Mutating a nanobody against a GAF domain-containing protein

The target was a GAF domain-containing protein from Lactobacillaceae.

Target sequence: MTPIDSLLPAQLAALSEGETNPITIMANASALLFHALDAVNWAGVYLFSARTGTLDLGPFNGEVACTHIEPGKGVVGTAYAKNQALRVPDVHQFAGHIACDAASNAEIVLPLRHAGQVFGILDIDSTTFDRFSEADEQVLGKFADCLADSLDAATLAKVY

Starting nanobody, numbered sequentially rather than by an antibody scheme: EVQLVESGGRLVRTGGSLRLSCAASGLTSSRRSMSWFRQAPGKEREVVADISWSGRIIWHADFVKGRFTISRDNAKNTVYLQMNSLKPEDTAVYYCARLVRVNRTLTYHWGQGTQVTVSS

Folding the sequences together gives this model.
Amino acid sequence: MTPIDSLLPAQLAALSEGETNPITIMANASALLFHALDAVNWAGVYLFSARTGTLDLGPFNGEVACTHIEPGKGVVGTAYAKNQALRVPDVHQFAGHIACDAASNAEIVLPLRHAGQVFGILDIDSTTFDRFSEADEQVLGKFADCLADSLDAATLAKVY
Amino acid sequence: EVQLVESGGRLVRTGGSLRLSCAASGLTSSRRSMSWFRQAPGKEREVVADISWSGRIIWHADFVKGRFTISRDNAKNTVYLQMNSLKPEDTAVYYCARLVRVNRTLTYHWGQGTQVTVSS
Repeated sequence: MTPIDSLLPAQLAALSEGETNPITIMANASALLFHALDAVNWAGVYLFSARTGTLDLGPFNGEVACTHIEPGKGVVGTAYAKNQALRVPDVHQFAGHIACDAASNAEIVLPLRHAGQVFGILDIDSTTFDRFSEADEQVLGKFADCLADSLDAATLAKVY
Repeated sequence: EVQLVESGGRLVRTGGSLRLSCAASGLTSSRRSMSWFRQAPGKEREVVADISWSGRIIWHADFVKGRFTISRDNAKNTVYLQMNSLKPEDTAVYYCARLVRVNRTLTYHWGQGTQVTVSS
């Protein structure tokens, strides 16, 4: 398994330079992760919507996915509710797991925050058990922070 | 066109300290991350550190952690590498680099480099 490139956040920043459309930014972030990471079968974003009261599906790469996830439910909903990254070595052992893709075996989720407040979740699945190490979480955490810094809250609210 | 000019490289003794500077000039915005790389004789270039445009997101390679610190001053369009507790194996040409989008690909734009030599 190739180590996750520690410069992925820098790559996202370069792709996002001069871009203000959050859909474009998130779409390229998903594509970057999906193609740069080994053994990943899904990479995408869930964003909290006041309109639905749920975490709603944003841009992603992978198979079709759950469109609404309740705060506190599944890996994504739990990370949102706790405002906490979760690294799940085996999704089948996670209490309350929401199985959007039967091929997924491991999952990592990272909060997207503005001023400490979570507004979404970066979600990455793998077909390989225990795919994500502590070192991977550190790089992906910086990626999530970079993504959140690139997304304007007022512009997001017009869509989600 | 963006130009990256490194400065501050010199001969220092083991255990010494040195601060490198990278000045950027040109038409581009300051909203790009900046990296330091180094290349020792006979070795591949390796990334040393990276800093986001805001300065909030920082990464250092394990082999320099605790010894080197990247920082930036966006008003001066300048990035720094503070190098402490220098070792002979830190001897290398140090390059600053900016990752840029060229059509569909990402490529590094490099400075010319500055030589750091650490004597025993």

Every structure and binding outcome here was computed rather than measured.

Round 1 made Ile57→Val in CDR2 and Arg101→Phe in CDR3. The isoleucine lay against target Lys142, Asp145 and Cys146, and the arginine against target Leu15. The pair was predicted to be harmless but no help, and was not kept. Both replacements retained those contacts, suggesting some tolerance at these positions.

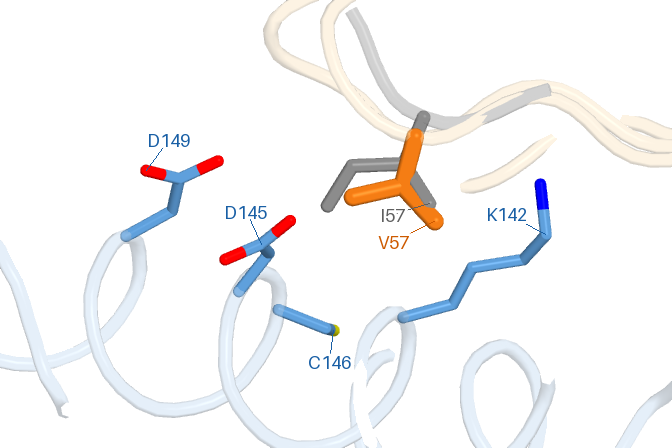
Ile57→Val is shown with the old side chain gray, the new one orange, and target Lys142, Asp145 and Cys146 blue. The close-ups each come from a single predicted structure, whose polar contacts are dashed; a bond that most other predictions lack is treated as absent in the text.

Round 2 combined Ser54→Thr, Ile57→Val and Ile58→Leu in CDR2. Ser54 grazed target Asp149, while Ile58 made a backbone hydrogen bond to target Lys142. The variant was predicted to bind far worse and was dropped. It had no reliable pose, though the earlier tolerance of Val57 cast suspicion on the other mutations or their combination.

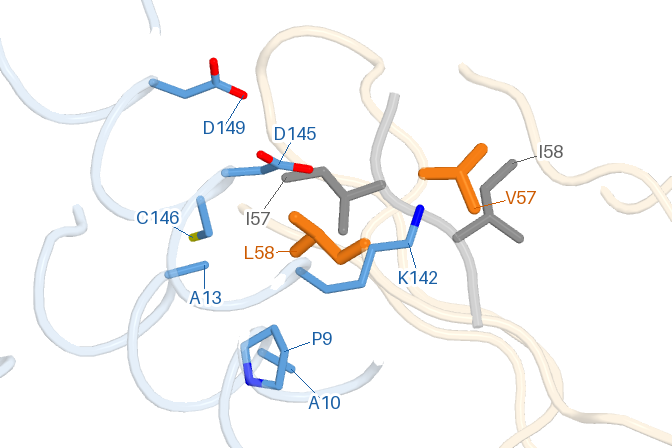
Ile57→Val and Ile58→Leu are shown near target Lys142, Asp145 and Cys146.

Round 3 tried Thr28→Lys, Trp59→Ser and Leu99→Trp, one in each CDR. On the target, the threonine brushed Glu17, the tryptophan met Ser6, and the leucine covered Gln11 and Ala14. A much weaker binder was expected, so the baseline stood. No dependable pose emerged to assign blame.

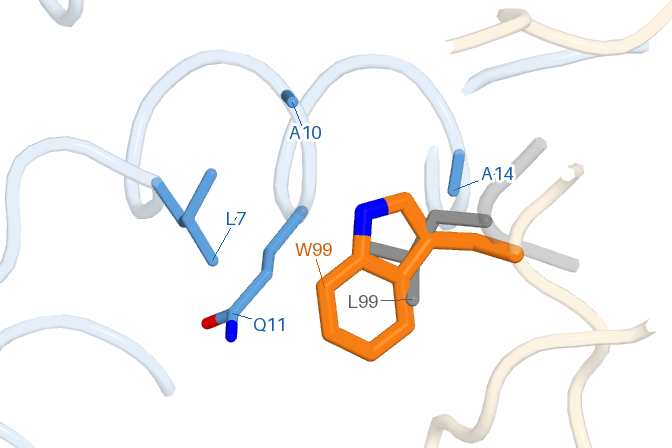
Leu99→Trp is shown with target Gln11 and Ala14.

Round 4 introduced Ser29→Glu, Arg56→Lys and Leu106→Phe. Ser29 in CDR1 skimmed target Glu17, Arg56 in CDR2 formed a salt bridge with target Asp149, and Leu106 in CDR3 rested on target Gln11 and Leu15. The set was predicted to be very harmful and was discarded. Its placement was too uncertain to reveal why.

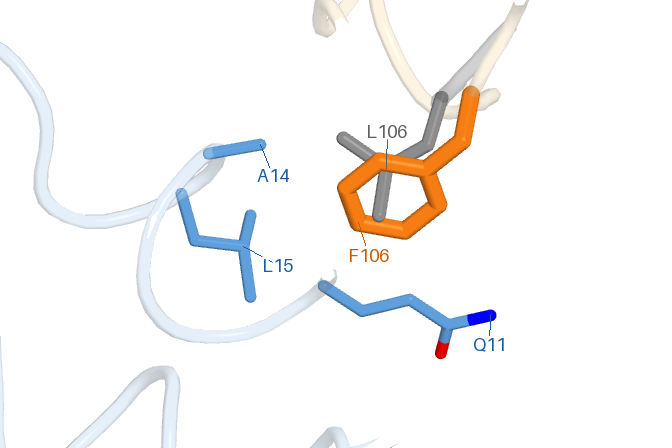
Leu106→Phe is shown beside target Gln11, Ala14 and Leu15.

Round 5 revisited two of those sites with Ser29→Lys and Leu106→Val, adding Asp50→Phe where CDR2 met target Leu7. This variant was far inferior by the score and was rejected. Without a credible pose, the cause remained open.

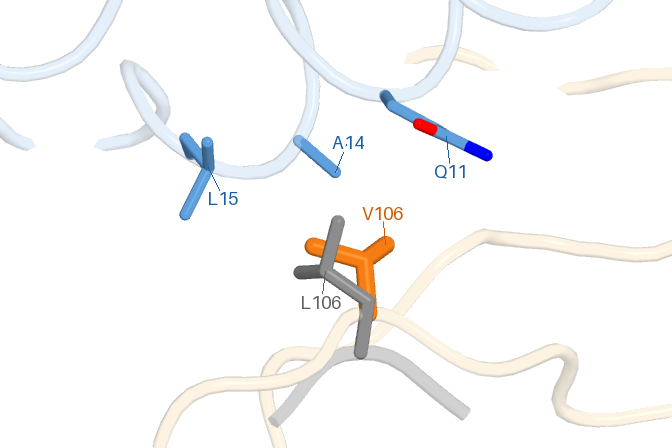
Leu106→Val is shown beside target Gln11, Ala14 and Leu15.

Round 6 paired Ser35→Tyr, at a CDR1 site without steady contact, with Leu99→Ser over target Gln11 and Ala14. The pair was predicted to bind much more weakly and was set aside. No pose was trustworthy, but losing the leucine's nonpolar surface was one plausible cost.

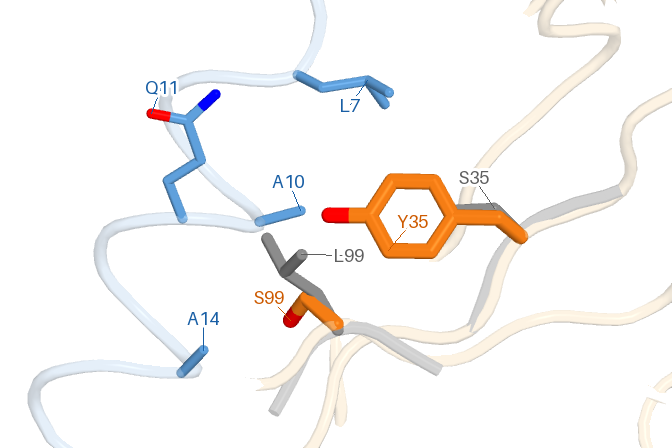
Leu99→Ser and Ser35→Tyr are laid onto the earlier design's pose, with target Gln11 and Ala14.

Round 7 brought together Ser54→Thr, Arg101→Phe and Leu106→Phe. The serine lay just within reach of target Asp149, while the two CDR3 residues shared target Leu15. The variant was predicted to bind better and became the baseline. Thr54 hydrogen-bonded to target Asp149, Phe101 stayed on target Leu15, and Phe106 spanned target Gln11, Ala14, Leu15 and Leu32. Binder Arg98 also gained a salt bridge to target Glu17. The larger ring at 106 probably covered the nonpolar patch more fully, although no mutation was isolated. Each had appeared in a discarded set, a reminder that a combination says little about any one member.

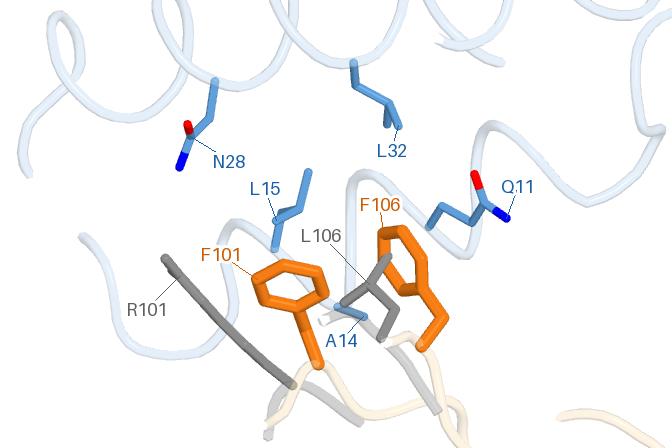
Leu106→Phe and Arg101→Phe are shown with target Gln11, Ala14, Leu15 and Leu32.

Round 8 tested Arg32→Tyr, Asp50→Gln and Trp59→Pro. Arg32 in CDR1 had a salt bridge to target Glu17, Asp50 touched target Leu7, and Trp59 lay over target Ser6 and Leu7. Predicted to bind far worse, the variant was abandoned. Tyr32 touched target Glu17 without the charge pairing, Gln50 made only faint contact, and Pro59 met target Lys142 instead. Uncovering the target's Ser6–Leu7 loop may have been costly.

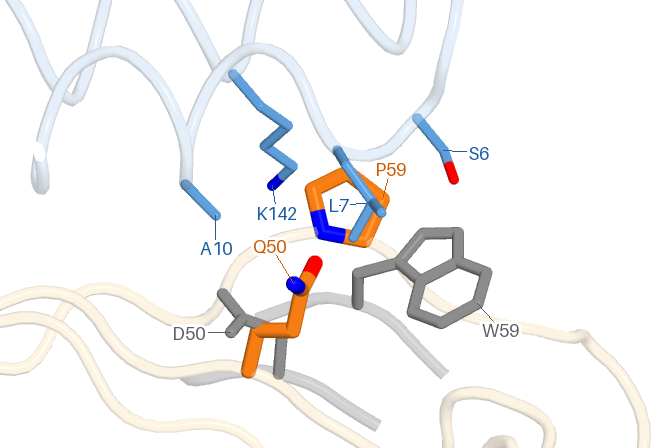
Trp59→Pro and Asp50→Gln are shown with target Ser6, Leu7 and Lys142.

Round 9 coupled Arg32→Tyr, at the same salt bridge, with Ser52→Leu at a CDR2 site lacking steady contact. The result was expected to be a stronger binder, and both mutations joined the baseline. Leu52 nestled among target Pro9, Ala10, Ala13 and Cys146, and binder Trp53 gained contact with the last two. Tyr32 only grazed target Glu17, and binder Thr54 lost its hydrogen bond. New hydrophobic packing seemingly outweighed the polar losses.

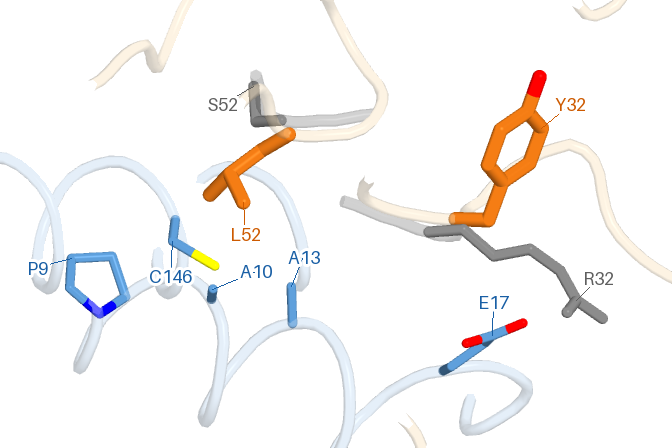
Ser52→Leu and Arg32→Tyr are shown with target Pro9, Ala10, Ala13, Glu17 and Cys146.

Round 10 made Thr54→Ala, at the edge of target Asp149, and Leu99→Glu, over target Ala10, Gln11 and Ala14. The pair was predicted to be harmful and was not retained. Ala54 remained marginal, while Glu99 lost target Ala10. A carboxylate probably suited this alanine-rich helix face poorly.

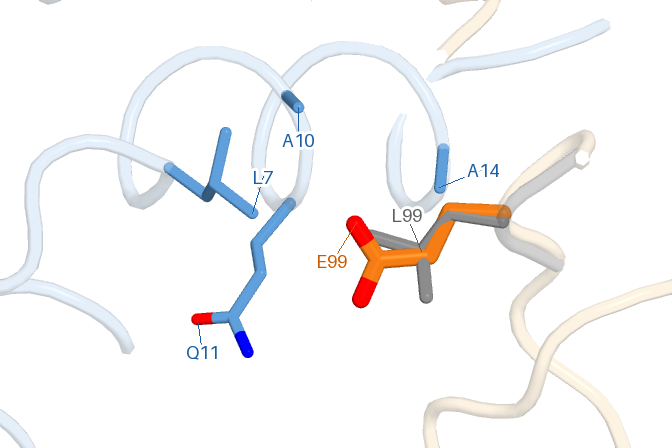
Leu99→Glu is shown against target Ala10, Gln11 and Ala14.

Round 11 combined Tyr32→Asn, near target Glu17, with Leu99→Ile and Phe106→Trp, whose original side chains shared target Gln11 and Ala14. It was inferior by the score, leaving the baseline unchanged. Ile99 moved to target Leu7 and Ala10, and Trp106 lost target Ala14 and Leu32. Shape seemed to matter even among hydrophobic residues.

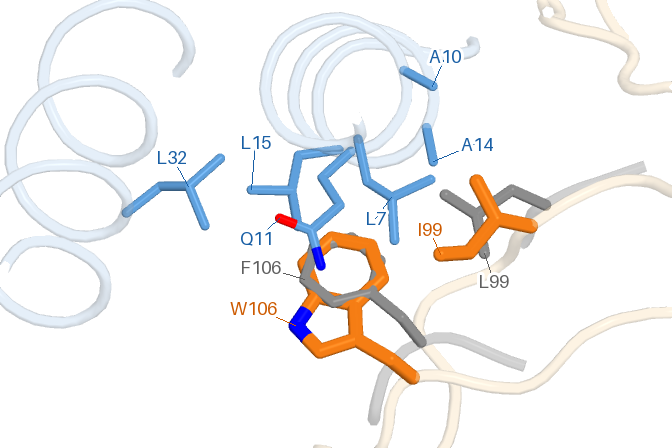
Phe106→Trp and Leu99→Ile are shown with target Leu7, Ala14, Leu15 and Leu32.

Round 12 tried Ser33→Lys in CDR1 and Ile57→Ala. The serine brushed target Ala10, and the isoleucine covered target Lys142, Asp145 and Cys146. The variant was predicted to bind far more weakly and was dropped. Lys33 reached target Ala10 and Ala13, but Ala57 held no steady contact. Alanine was probably too short, though the lysine might also have crowded the interface.

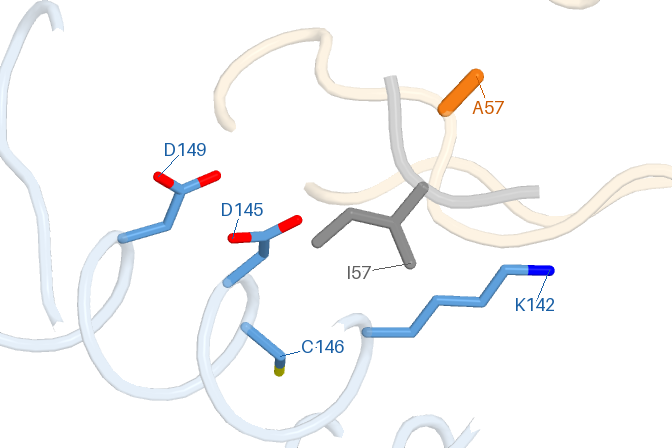
Ile57→Ala is shown opposite target Lys142, Asp145 and Cys146.

Round 13 introduced Ser33→Gly near target Ala10, Asp50→Glu at target Leu7, and Leu52→Ile in the patch around target Pro9. A weaker binder was expected, and none was kept. Glu50 shifted to target Ala10, while Ile52 met target Cys146 and Asp149 but left Pro9, Ala10 and Ala13. Branching closer to the backbone may have spoiled the fit.

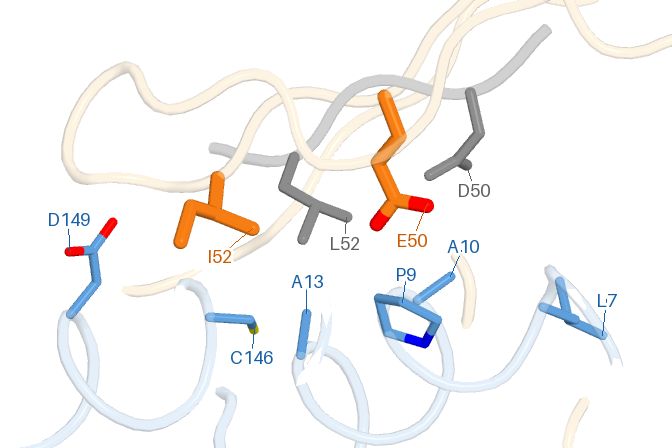
Leu52→Ile and Asp50→Glu are shown with target Leu7, Ala10, Cys146 and Asp149.

Round 14 paired Arg56→Lys, at target Asp145 and Asp149, with Phe101→Tyr on target Leu15. The pair was predicted to be harmless, with no gain to displace the baseline. Tyr101 kept its contact and Lys56 had no steady partner, so the arginine's salt bridge appeared dispensable here.

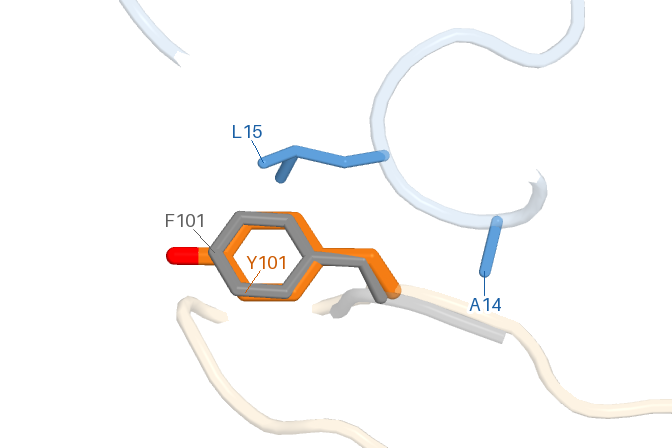
Phe101→Tyr is shown beside target Ala14 and Leu15.

Round 15 tested Leu52→Asn, Thr54→Ser and Thr107→Tyr. Leu52 sat among target Pro9, Ala10, Ala13 and Cys146, Thr54 skimmed target Asp149, and Thr107 in CDR3 had no steady partner. The set was predicted to be very harmful and was rejected. Asn52 and Ser54 both hydrogen-bonded to target Asp149, and Tyr107 stayed unengaged. Those bonds apparently could not replace the leucine's packing.

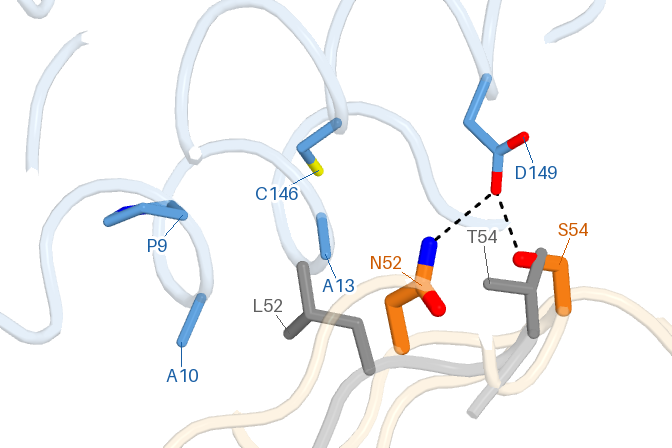
Leu52→Asn and Thr54→Ser are shown with target Pro9, Cys146 and Asp149.

Round 16 made Asp50→Asn at target Leu7 and Leu99→Trp over target Ala10, Gln11 and Ala14. Far inferior by the score, it was discarded. Trp99 added target Leu7, but Asn50 made only slight contact and binder Leu52 lost target Pro9 and Ala10. The bulky ring may have pushed CDR2 out of place.

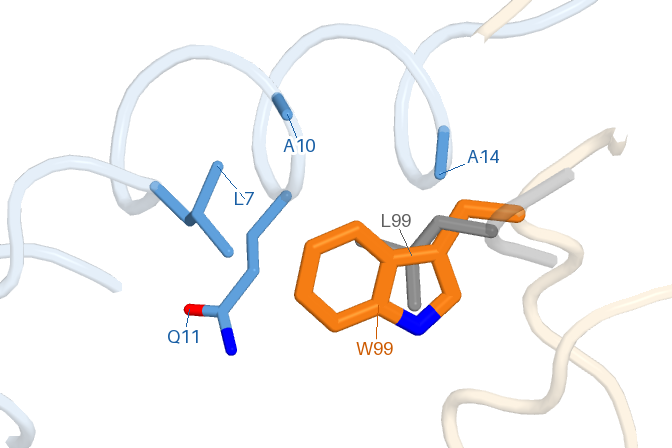
Leu99→Trp is shown with target Leu7, Ala10, Gln11 and Ala14.

Round 17 combined Thr54→Arg, Trp59→Gln and Tyr108→Leu. Thr54 grazed target Asp149, Trp59 covered target Ser6 and Leu7, and Tyr108 in CDR3 brushed that leucine. The variant was predicted to bind worse, so the baseline held. The pose shifted, with Arg54 against target Asp149 and Ser150, and Gln59 making a backbone hydrogen bond to target Lys142. Losing the tryptophan's hold on the loop was again a plausible cause.

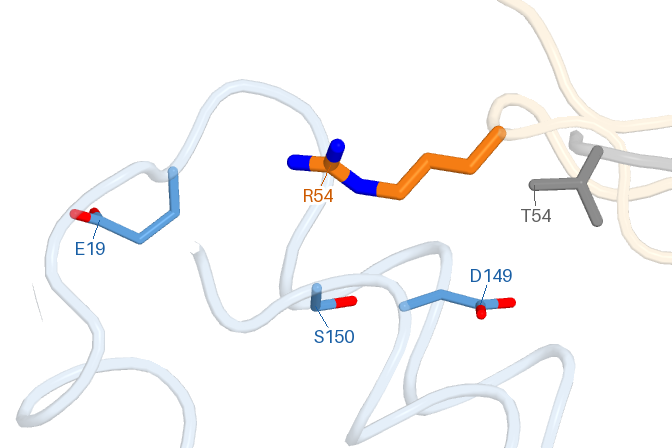
Thr54→Arg is shown near target Asp149 and Ser150.

Round 18 tried Arg31→Glu in CDR1 and Arg56→Asn. Arg31 hydrogen-bonded to target Ser16 and Ser150, and Arg56 paired with target Asp149. The pair was predicted to bind more weakly and was not adopted. Glu31 merely skimmed target Glu17, and Asn56 had no steady contact. Since losing the salt bridge had been tolerated in round 14, the likelier cost was at 31, where hydrogen bonds gave way to an acid near another acid.

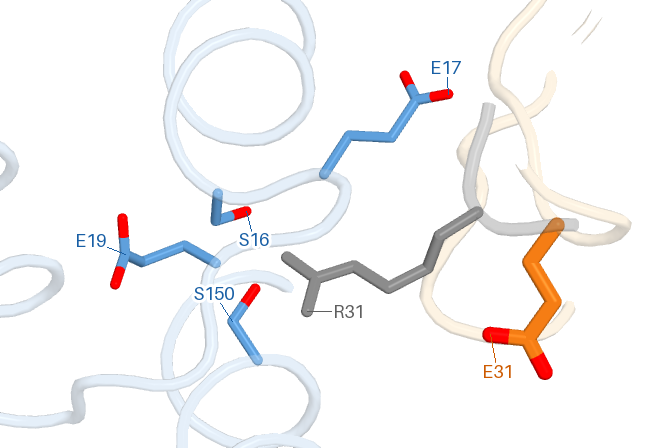
Arg31→Glu is shown with target Ser16, Glu17 and Ser150.

The best design came from round 9 and carried Arg32→Tyr, Ser52→Leu, Ser54→Thr, Arg101→Phe and Leu106→Phe. It was predicted to bind far more tightly than the start, with a confidently modelled interface.

Final sequence: EVQLVESGGRLVRTGGSLRLSCAASGLTSSRYSMSWFRQAPGKEREVVADILWTGRIIWHADFVKGRFTISRDNAKNTVYLQMNSLKPEDTAVYYCARLVFVNRTFTYHWGQGTQVTVSS

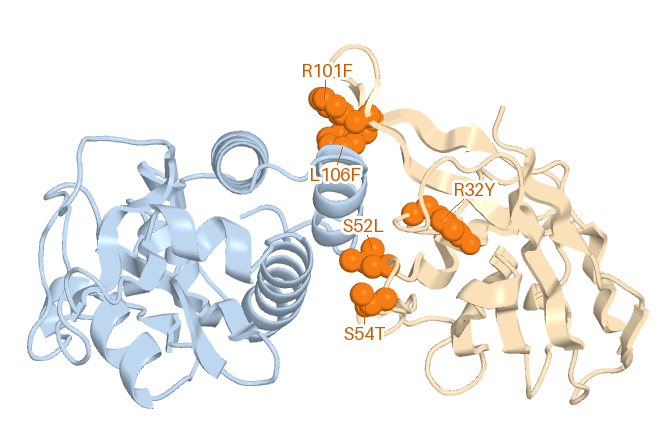
The final complex is shown with the target pale blue, the binder pale orange and the mutated side chains as orange spheres.

Overall, the predictions favored closely fitting hydrophobic side chains on the target's helices: Leu52 against target Pro9, Ala10, Ala13 and Cys146, isoleucine or valine at 57 beside target Cys146, Leu99 over target Ala14, and Phe106 reaching target Leu15 and Leu32. Around that core they favored Trp53 spanning two target helices, Asp50 and Trp59 at target Leu7, Arg31 bonding to target Ser16 and Ser150, and Arg98 paired with target Glu17. Binder positions 56 and 101 appeared more tolerant. Although mutations were always judged in groups, the predictions argued against asparagine or isoleucine at 52, alanine at 57, polar, bulkier or differently branched residues at 99, valine or tryptophan at 106, and replacing Arg31, Asp50 or Trp59.